Engineer: The target is the bacterial carbon dioxide concentrating mechanism protein CcmL: MFIGKIVGTVVSTQKDEGLRGFKLLVAQAIDPATGELGSSYVVACDAIGSGDDDVVLIVAGSSARMTERTKNKPVDSAIVAIVDHIECNGKLTYRKFEEAEARSAPRGN

The starting minibinder is: GKIVHNFRLRVLPEFLAELLRAREELAKLGVKFDIDPKYDSDGDVDIDIRKSFKAEKAKEVYDFLKKSDSEASKFFLAFLKNQ

Here is the predicted structure of the unmutated complex.
Amino acid sequence: MFIGKIVGTVVSTQKDEGLRGFKLLVAQAIDPATGELGSSYVVACDAIGSGDDDVVLIVAGSSARMTERTKNKPVDSAIVAIVDHIECNGKLTYRKFEEAEARSAPRGN
Amino acid sequence: GKIVHNFRLRVLPEFLAELLRAREELAKLGVKFDIDPKYDSDGDVDIDIRKSFKAEKAKEVYDFLKKSDSEASKFFLAFLKNQ
Repeated sequence: MFIGKIVGTVVSTQKDEGLRGFKLLVAQAIDPATGELGSSYVVACDAIGSGDDDVVLIVAGSSARMTERTKNKPVDSAIVAIVDHIECNGKLTYRKFEEAEARSAPRGN
Repeated sequence: GKIVHNFRLRVLPEFLAELLRAREELAKLGVKFDIDPKYDSDGDVDIDIRKSFKAEKAKEVYDFLKKSDSEASKFFLAFLKNQ
């Protein structure tokens, strides 16, 4: 399993009828407990409707071809979940809906 | 005390099935799961997960998840490495 932050889209042929709910997205490795970005990148089939800055769960190999939308495609990686909220041991480690993690950068002077 | 994890995820149904299998296995270790799925018209599922277990069980839960090869177990394992 790869946990990544969506940082881009693979630009290829779009506007085909098969592209609804199917995109190729670029995910950068992220430690979801710290928000630290890694140096690894994965291109994954987006069968779930991810967007920029989403934290997603990506499965590889045979697991990637087990979904209804991927079983007929030569895909090696597929997005199977979007993370909205994570709280571990009373600590909020991630929340998609709010930019609270990013807003702490300025001190407010 | 207890260790409590809360997750809100949007998942494909196939991944929900893996989460439910992981719940079955972890229950043998005294892990309590509440999974509250909300299905939409596209078959995708919004879920809230509350997972709790006694803090003294944490090593056993970690060791079990490390042995398991399921994608759901790999997900839960990623959040137990904070030691």

Analyst: All structures and mutation effects here are computed predictions, not measurements.

Engineer: What does H5Q+R10L do? In the binder's first strand, His5 rests against target Cys88, and Arg10 pairs its backbone with target Ile82.

Analyst: Predicted affinity is much lower. The mutant has no reliable placement on the target, so neither mutation can be singled out.

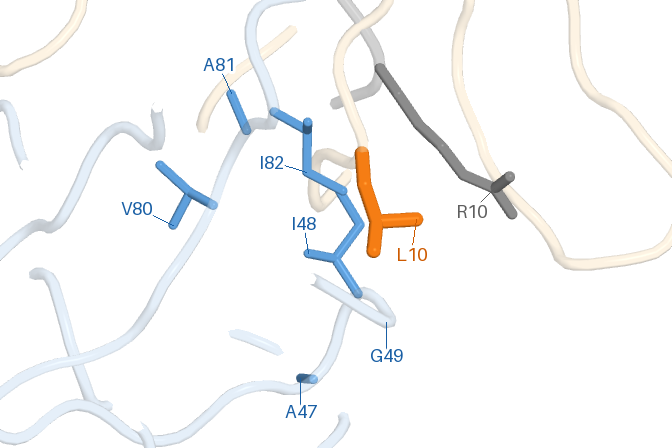
R10L overlaid on the parent's pose near target Ile48 and Ile82, with the old side chain gray, the new one orange and target residues blue. The close-ups each come from a single predicted structure, whose polar contacts are dashed; a bond that most other predictions lack is treated as absent in the text.

Engineer: And R10T+E71K? Besides Arg10, this changes Glu71 in the third helix, which lies against target Val59 and Ser63.

Analyst: It scores far below the parent sequence, again without a dependable pose. Losing arginine or reversing the charge at 71 could be responsible.

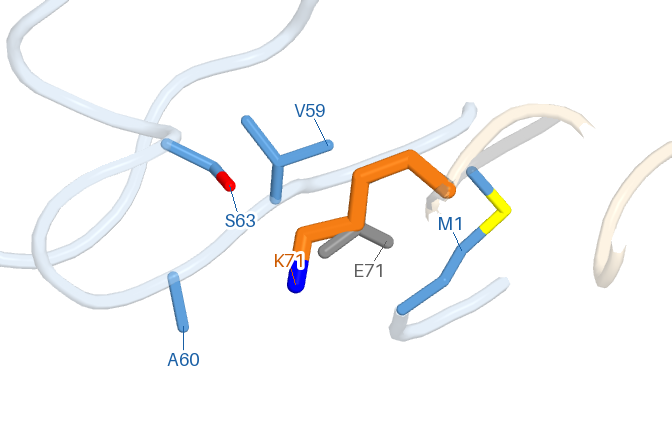
E71K overlaid on the parent's pose near target Val59 and Ser63.

Engineer: What about R10M+E14H? Glu14, in the first helix, touches target Thr67 and hydrogen-bonds to the Glu68 backbone.

Analyst: The pair is predicted to destabilize the complex greatly. Met10 keeps the backbone pairing and contacts target Ile48 and Ile82. His14 touches Met66 and Thr67 but loses the Glu68 bond, a possible cost alongside the missing arginine.

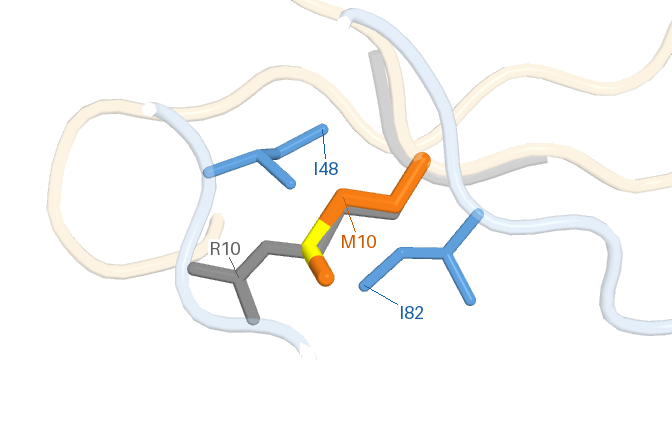
R10M with target Ile48 and Ile82.

Engineer: Next is R8D+V11I+K74Q. Arg8 pairs with and lies against target Asp84 and His85, Val11 touches Ala81, and Lys74 touches Met1.

Analyst: Expect sharply reduced affinity. The backbone pairing and Ala81 contact survive, but Gln74 only grazes Met1. Binder Leu9 loses target Val83, and binder Phe15 loses Met1 and Leu57. Thinner hydrophobic packing may hurt, as may placing an aspartate beside target Asp84.

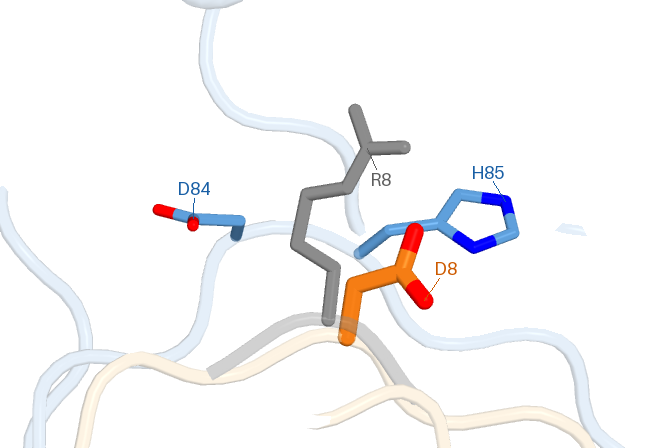
R8D with target Asp84 and His85.

Engineer: How does L12Y fare? This loop leucine nestles among target Ala47, Ile48, Thr67 and Val80, with a backbone bond to Val80.

Analyst: Predicted affinity is lower. Tyrosine keeps most of that and reaches Arg69, but loses Ala47. The site probably suits a compact aliphatic group better than a long ring.

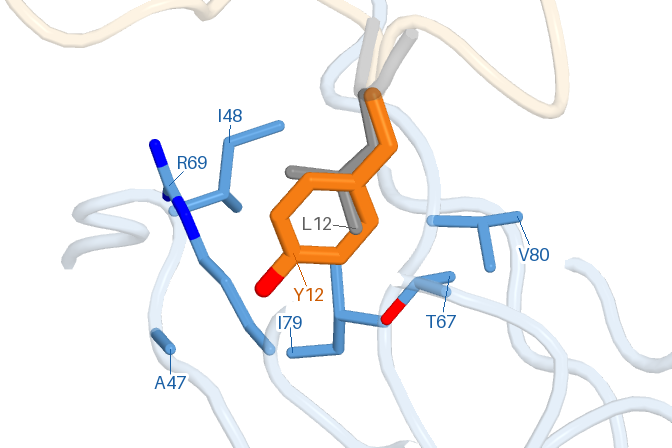
L12Y with target Ala47, Ile48, Thr67, Arg69 and Val80.

Engineer: And I3M+F75W? Ile3 skims target Asn89, while Phe75 in the third helix sits against target Met1 and Leu57.

Analyst: This mutant falls far below the parent, with no trustworthy pose. Tryptophan may be too bulky there, though its effect can't be separated from the methionine's.

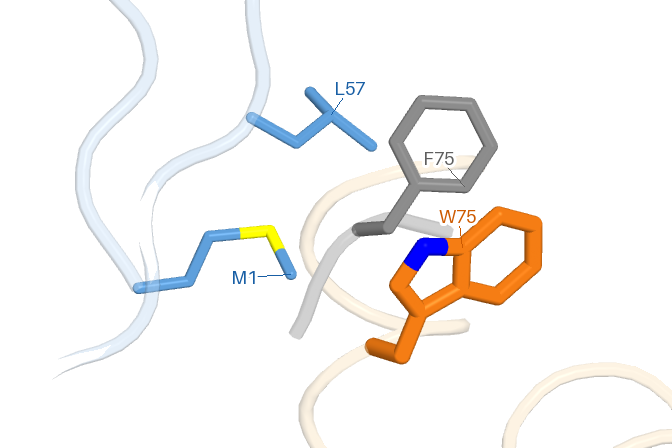
F75W overlaid on the parent's pose beside target Met1 and Leu57.

Engineer: What of D44N? Asp44, in the third strand, only brushes target Ile48.

Analyst: It is expected to enhance affinity and becomes the parent sequence. Asn44 hydrogen-bonds to the target's Ile48 backbone and to Arg69, although binder Phe79 loses Cys88. Unlike a carboxylate, an amide can both donate and accept hydrogen bonds, which likely suits this spot.

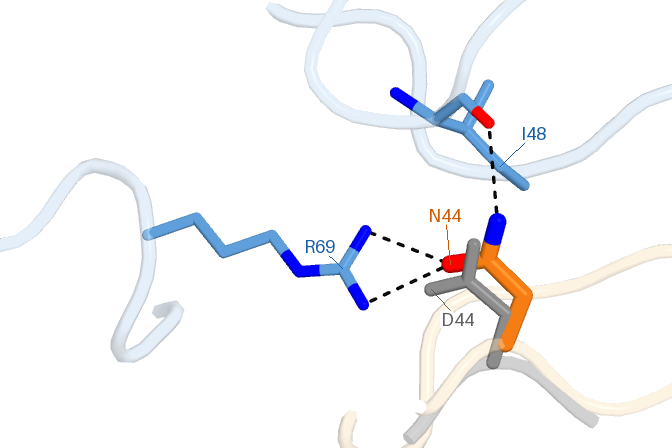
D44N with target Ile48 and Arg69.

Engineer: Then F15Y+F79Y? Phe15 covers target Met1, Leu57, Val80 and Ala81. Phe79, in the third helix, touches Pro32 and Ile86.

Analyst: Predicted affinity drops steeply. Tyr15 loses Met1, and Tyr79 trades Pro32 for Cys88. A hydroxyl may be unwelcome on one or both of these nonpolar surfaces.

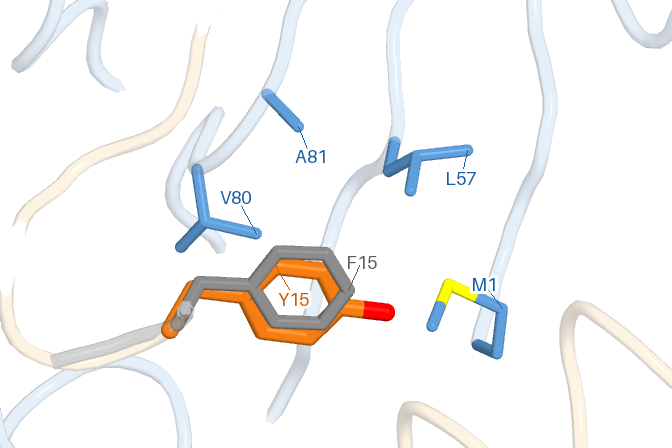
F15Y with target Met1, Leu57, Val80 and Ala81.

Engineer: What about I3L+G43Y? Ile3 is marginally in touch with target Asn89, as is third-strand Gly43 with Arg69.

Analyst: It scores below the parent. Leu3 remains peripheral, Tyr43 finds no lasting partner, and binder Leu12, Asp42 and Asn44 all lose target Arg69. Replacing the flexible glycine may reshape that turn.

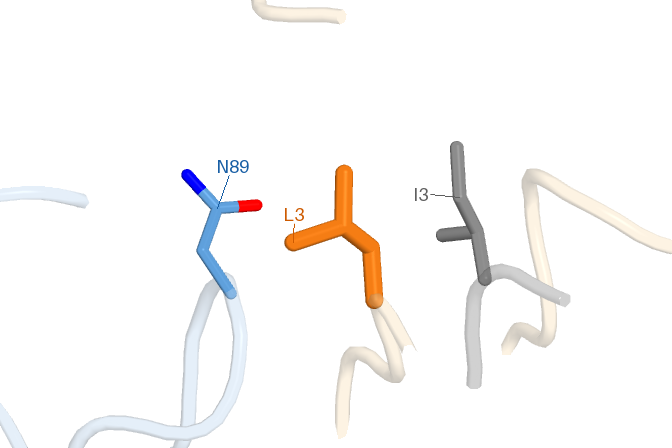
I3L beside target Asn89.

Engineer: And V31A, at a loop residue with no regular target contact?

Analyst: It is predicted to destabilize the complex. Alanine makes no steady contact either, so the interface offers no explanation. Valine might support the binder's own fold.

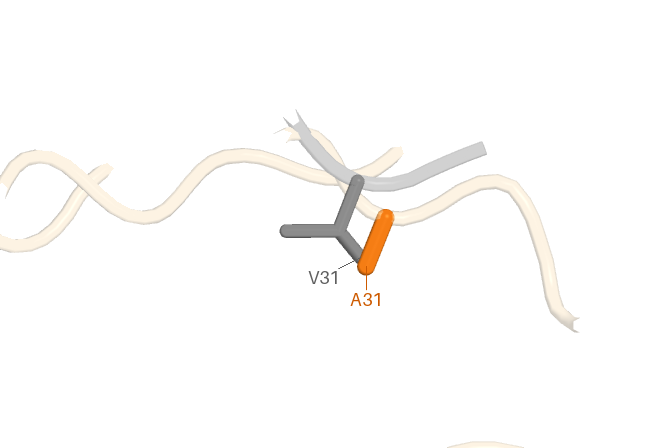
V31A, with no target residue close enough to draw.

Engineer: Take I3S+R10S+E71V. Ile3 grazes target Asn89, Arg10 pairs with and touches Ile82, and Glu71 contacts Val59 and hydrogen-bonds to Ser63.

Analyst: Predicted affinity is far lower, and the pose is uncertain. Valine cannot make that Ser63 bond. Every mutant lacking Arg10 has fared badly, but always with other mutations present.

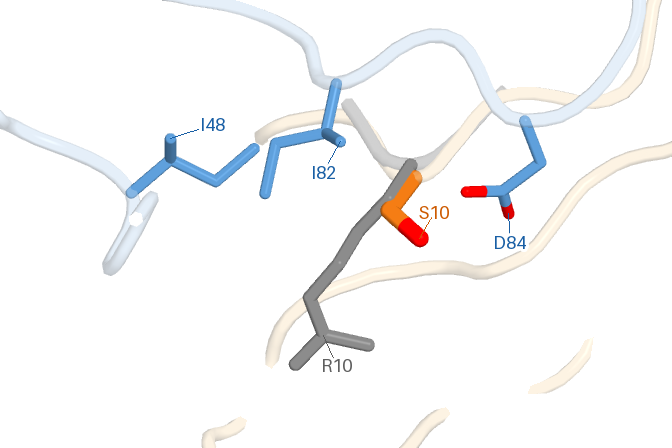
R10S overlaid on the parent's pose near target Ile48, Ile82 and Asp84.

Engineer: What does H5F do to the histidine lying against target Cys88?

Analyst: It is expected to reduce affinity. Phe5 only skims target Glu87 and Cys88. Binder Phe79 gains target Ile3, but the Arg69 contacts disappear. Histidine's smaller, polar ring may fit better.

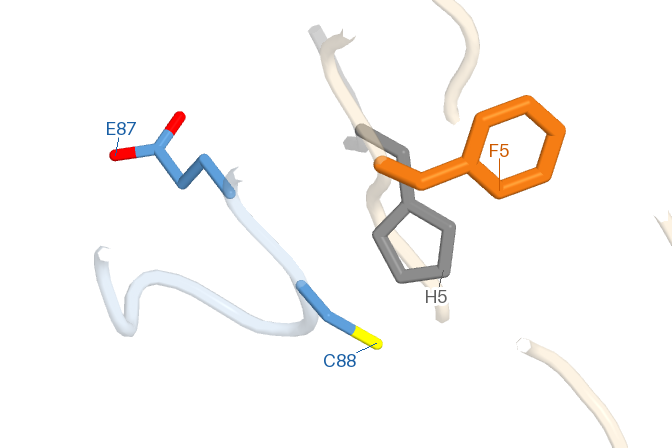
H5F with target Glu87 and Cys88.

Engineer: And K2I+S73H? Lys2 hardly reaches target Asn89, and helical Ser73 has no consistent target partner.

Analyst: It scores about level with the parent, which stays. Both positions remain peripheral. The Arg69 contacts vanish here too, so their loss alone probably doesn't explain the earlier declines.

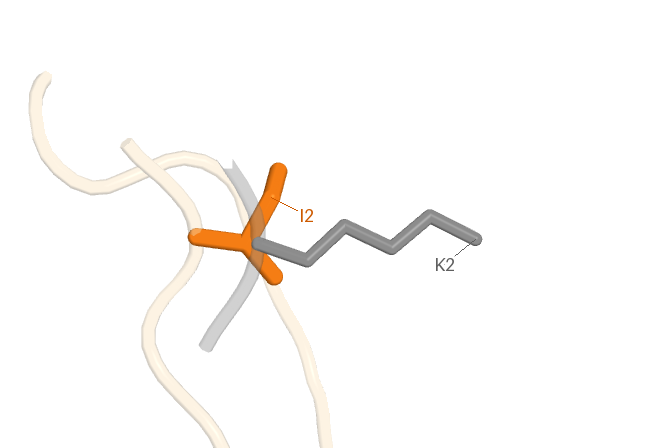
K2I, with no target residue near enough to show.

Engineer: How about N6L+D40R? Asn6 pairs its backbone with target Glu87. Asp40, in the second strand, makes no steady contact.

Analyst: Predicted affinity is higher, and this is the new parent sequence. Leu6 keeps the pairing and adds packing against Glu87, while Arg40 has no stable partner. That packing could help, as could added positive charge facing an acidic target, but neither is isolated.

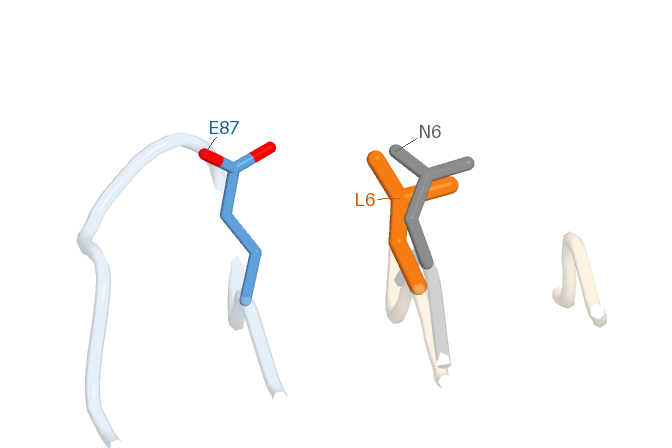
N6L beside target Glu87.

Engineer: And F79L, replacing the ring against target Pro32 and Ile86?

Analyst: The mutant scores below the parent. Leu79 holds no steady contact with the target, and the lost packing plausibly accounts for the decline.

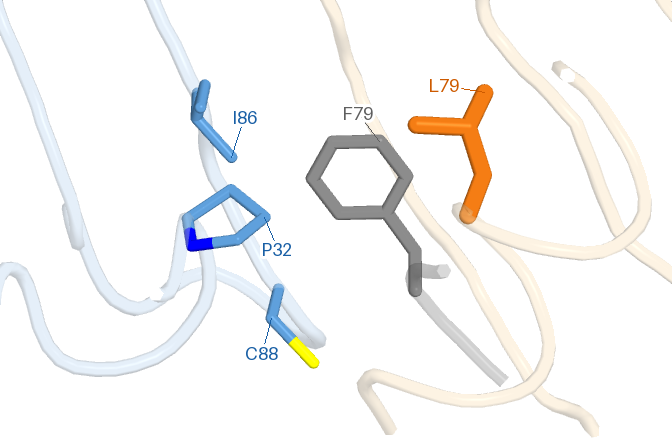
F79L with target Pro32, Ile86 and Cys88.

Engineer: What about V4T+R8I? Val4 makes backbone bonds with target Asn89, and Arg8 with Asp84 and His85, which it also lies against.

Analyst: Predicted affinity is essentially unchanged, so the parent stays. Those contacts persist, and binder Leu6 gains target His85. These positions seem to work largely through their backbones, which both branched replacements preserve.

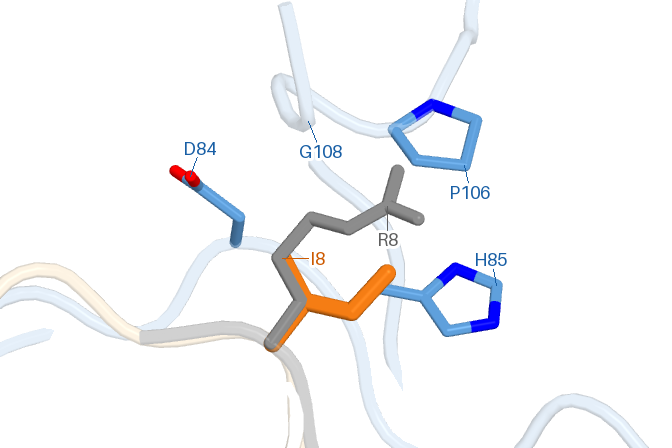
R8I with target Asp84, His85, Pro106 and Gly108.

Engineer: And K2N+L6I+F79V? Lys2 brushes target Asn89, Leu6 pairs with and packs against Glu87, and Phe79 touches Pro32 and Ile86.

Analyst: Together they are predicted to stabilize the complex and are carried forward. Asn2 stays peripheral, Ile6 keeps the Glu87 contacts, and Val79 retains only Pro32, while binder Phe75 gains target Ile3. Isoleucine's preference for strands may help. Valine, unlike leucine, keeps hold of Pro32, though the other mutations could also be masking a cost at 79.

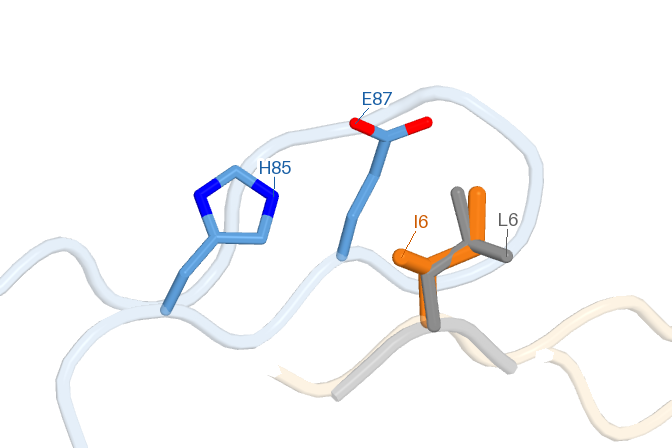
L6I with target His85 and Glu87.

Engineer: Which design is best overall?

Analyst: That one, with K2N+N6I+D40R+D44N+F79V relative to the start. It has a confidently modelled interface and far higher predicted affinity: GNIVHIFRLRVLPEFLAELLRAREELAKLGVKFDIDPKYRSDGNVDIDIRKSFKAEKAKEVYDFLKKSDSEASKFFLAVLKNQ

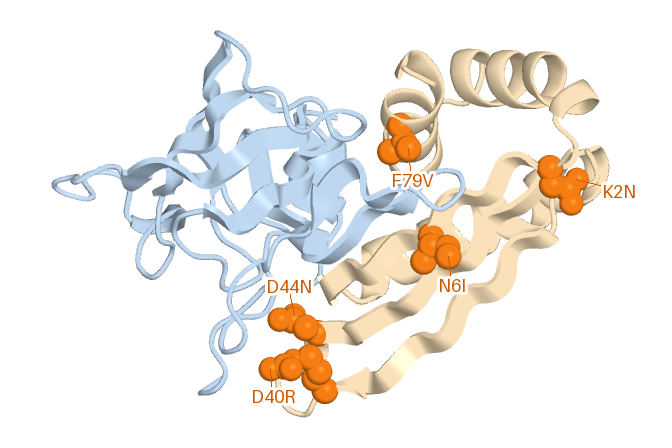
The final complex, with the target pale blue, the binder pale orange and the changed side chains as orange spheres.

Engineer: So what does this target want from a binder?

Analyst: The predictions favor a strand, binder residues 4 to 12, pairing its backbone along target Val80 to Asn89. Within it, they prefer histidine over phenylalanine at 5 and accommodate isoleucine at 6, while 4 and 8 tolerate branched replacements. Arg10 is prudent to keep, though its role is never isolated.

Around that strand, they favor nonpolar packing: Leu12 by target Ala47 and Ile48, Phe15 and Phe75 at Leu57, and a residue at 79 that reaches Pro32. The favored polar contacts are an amide at 44 bridging target Ile48 and Arg69, Glu14 at the Glu68 backbone, and Glu71 at Ser63.

They disfavor tyrosine at 12, leucine at 79 and alanine at 31. On the weaker evidence of combined mutations, they also argue against acid beside target Asp84, replacing Gly43, and larger or hydroxyl-bearing rings on the hydrophobic patches.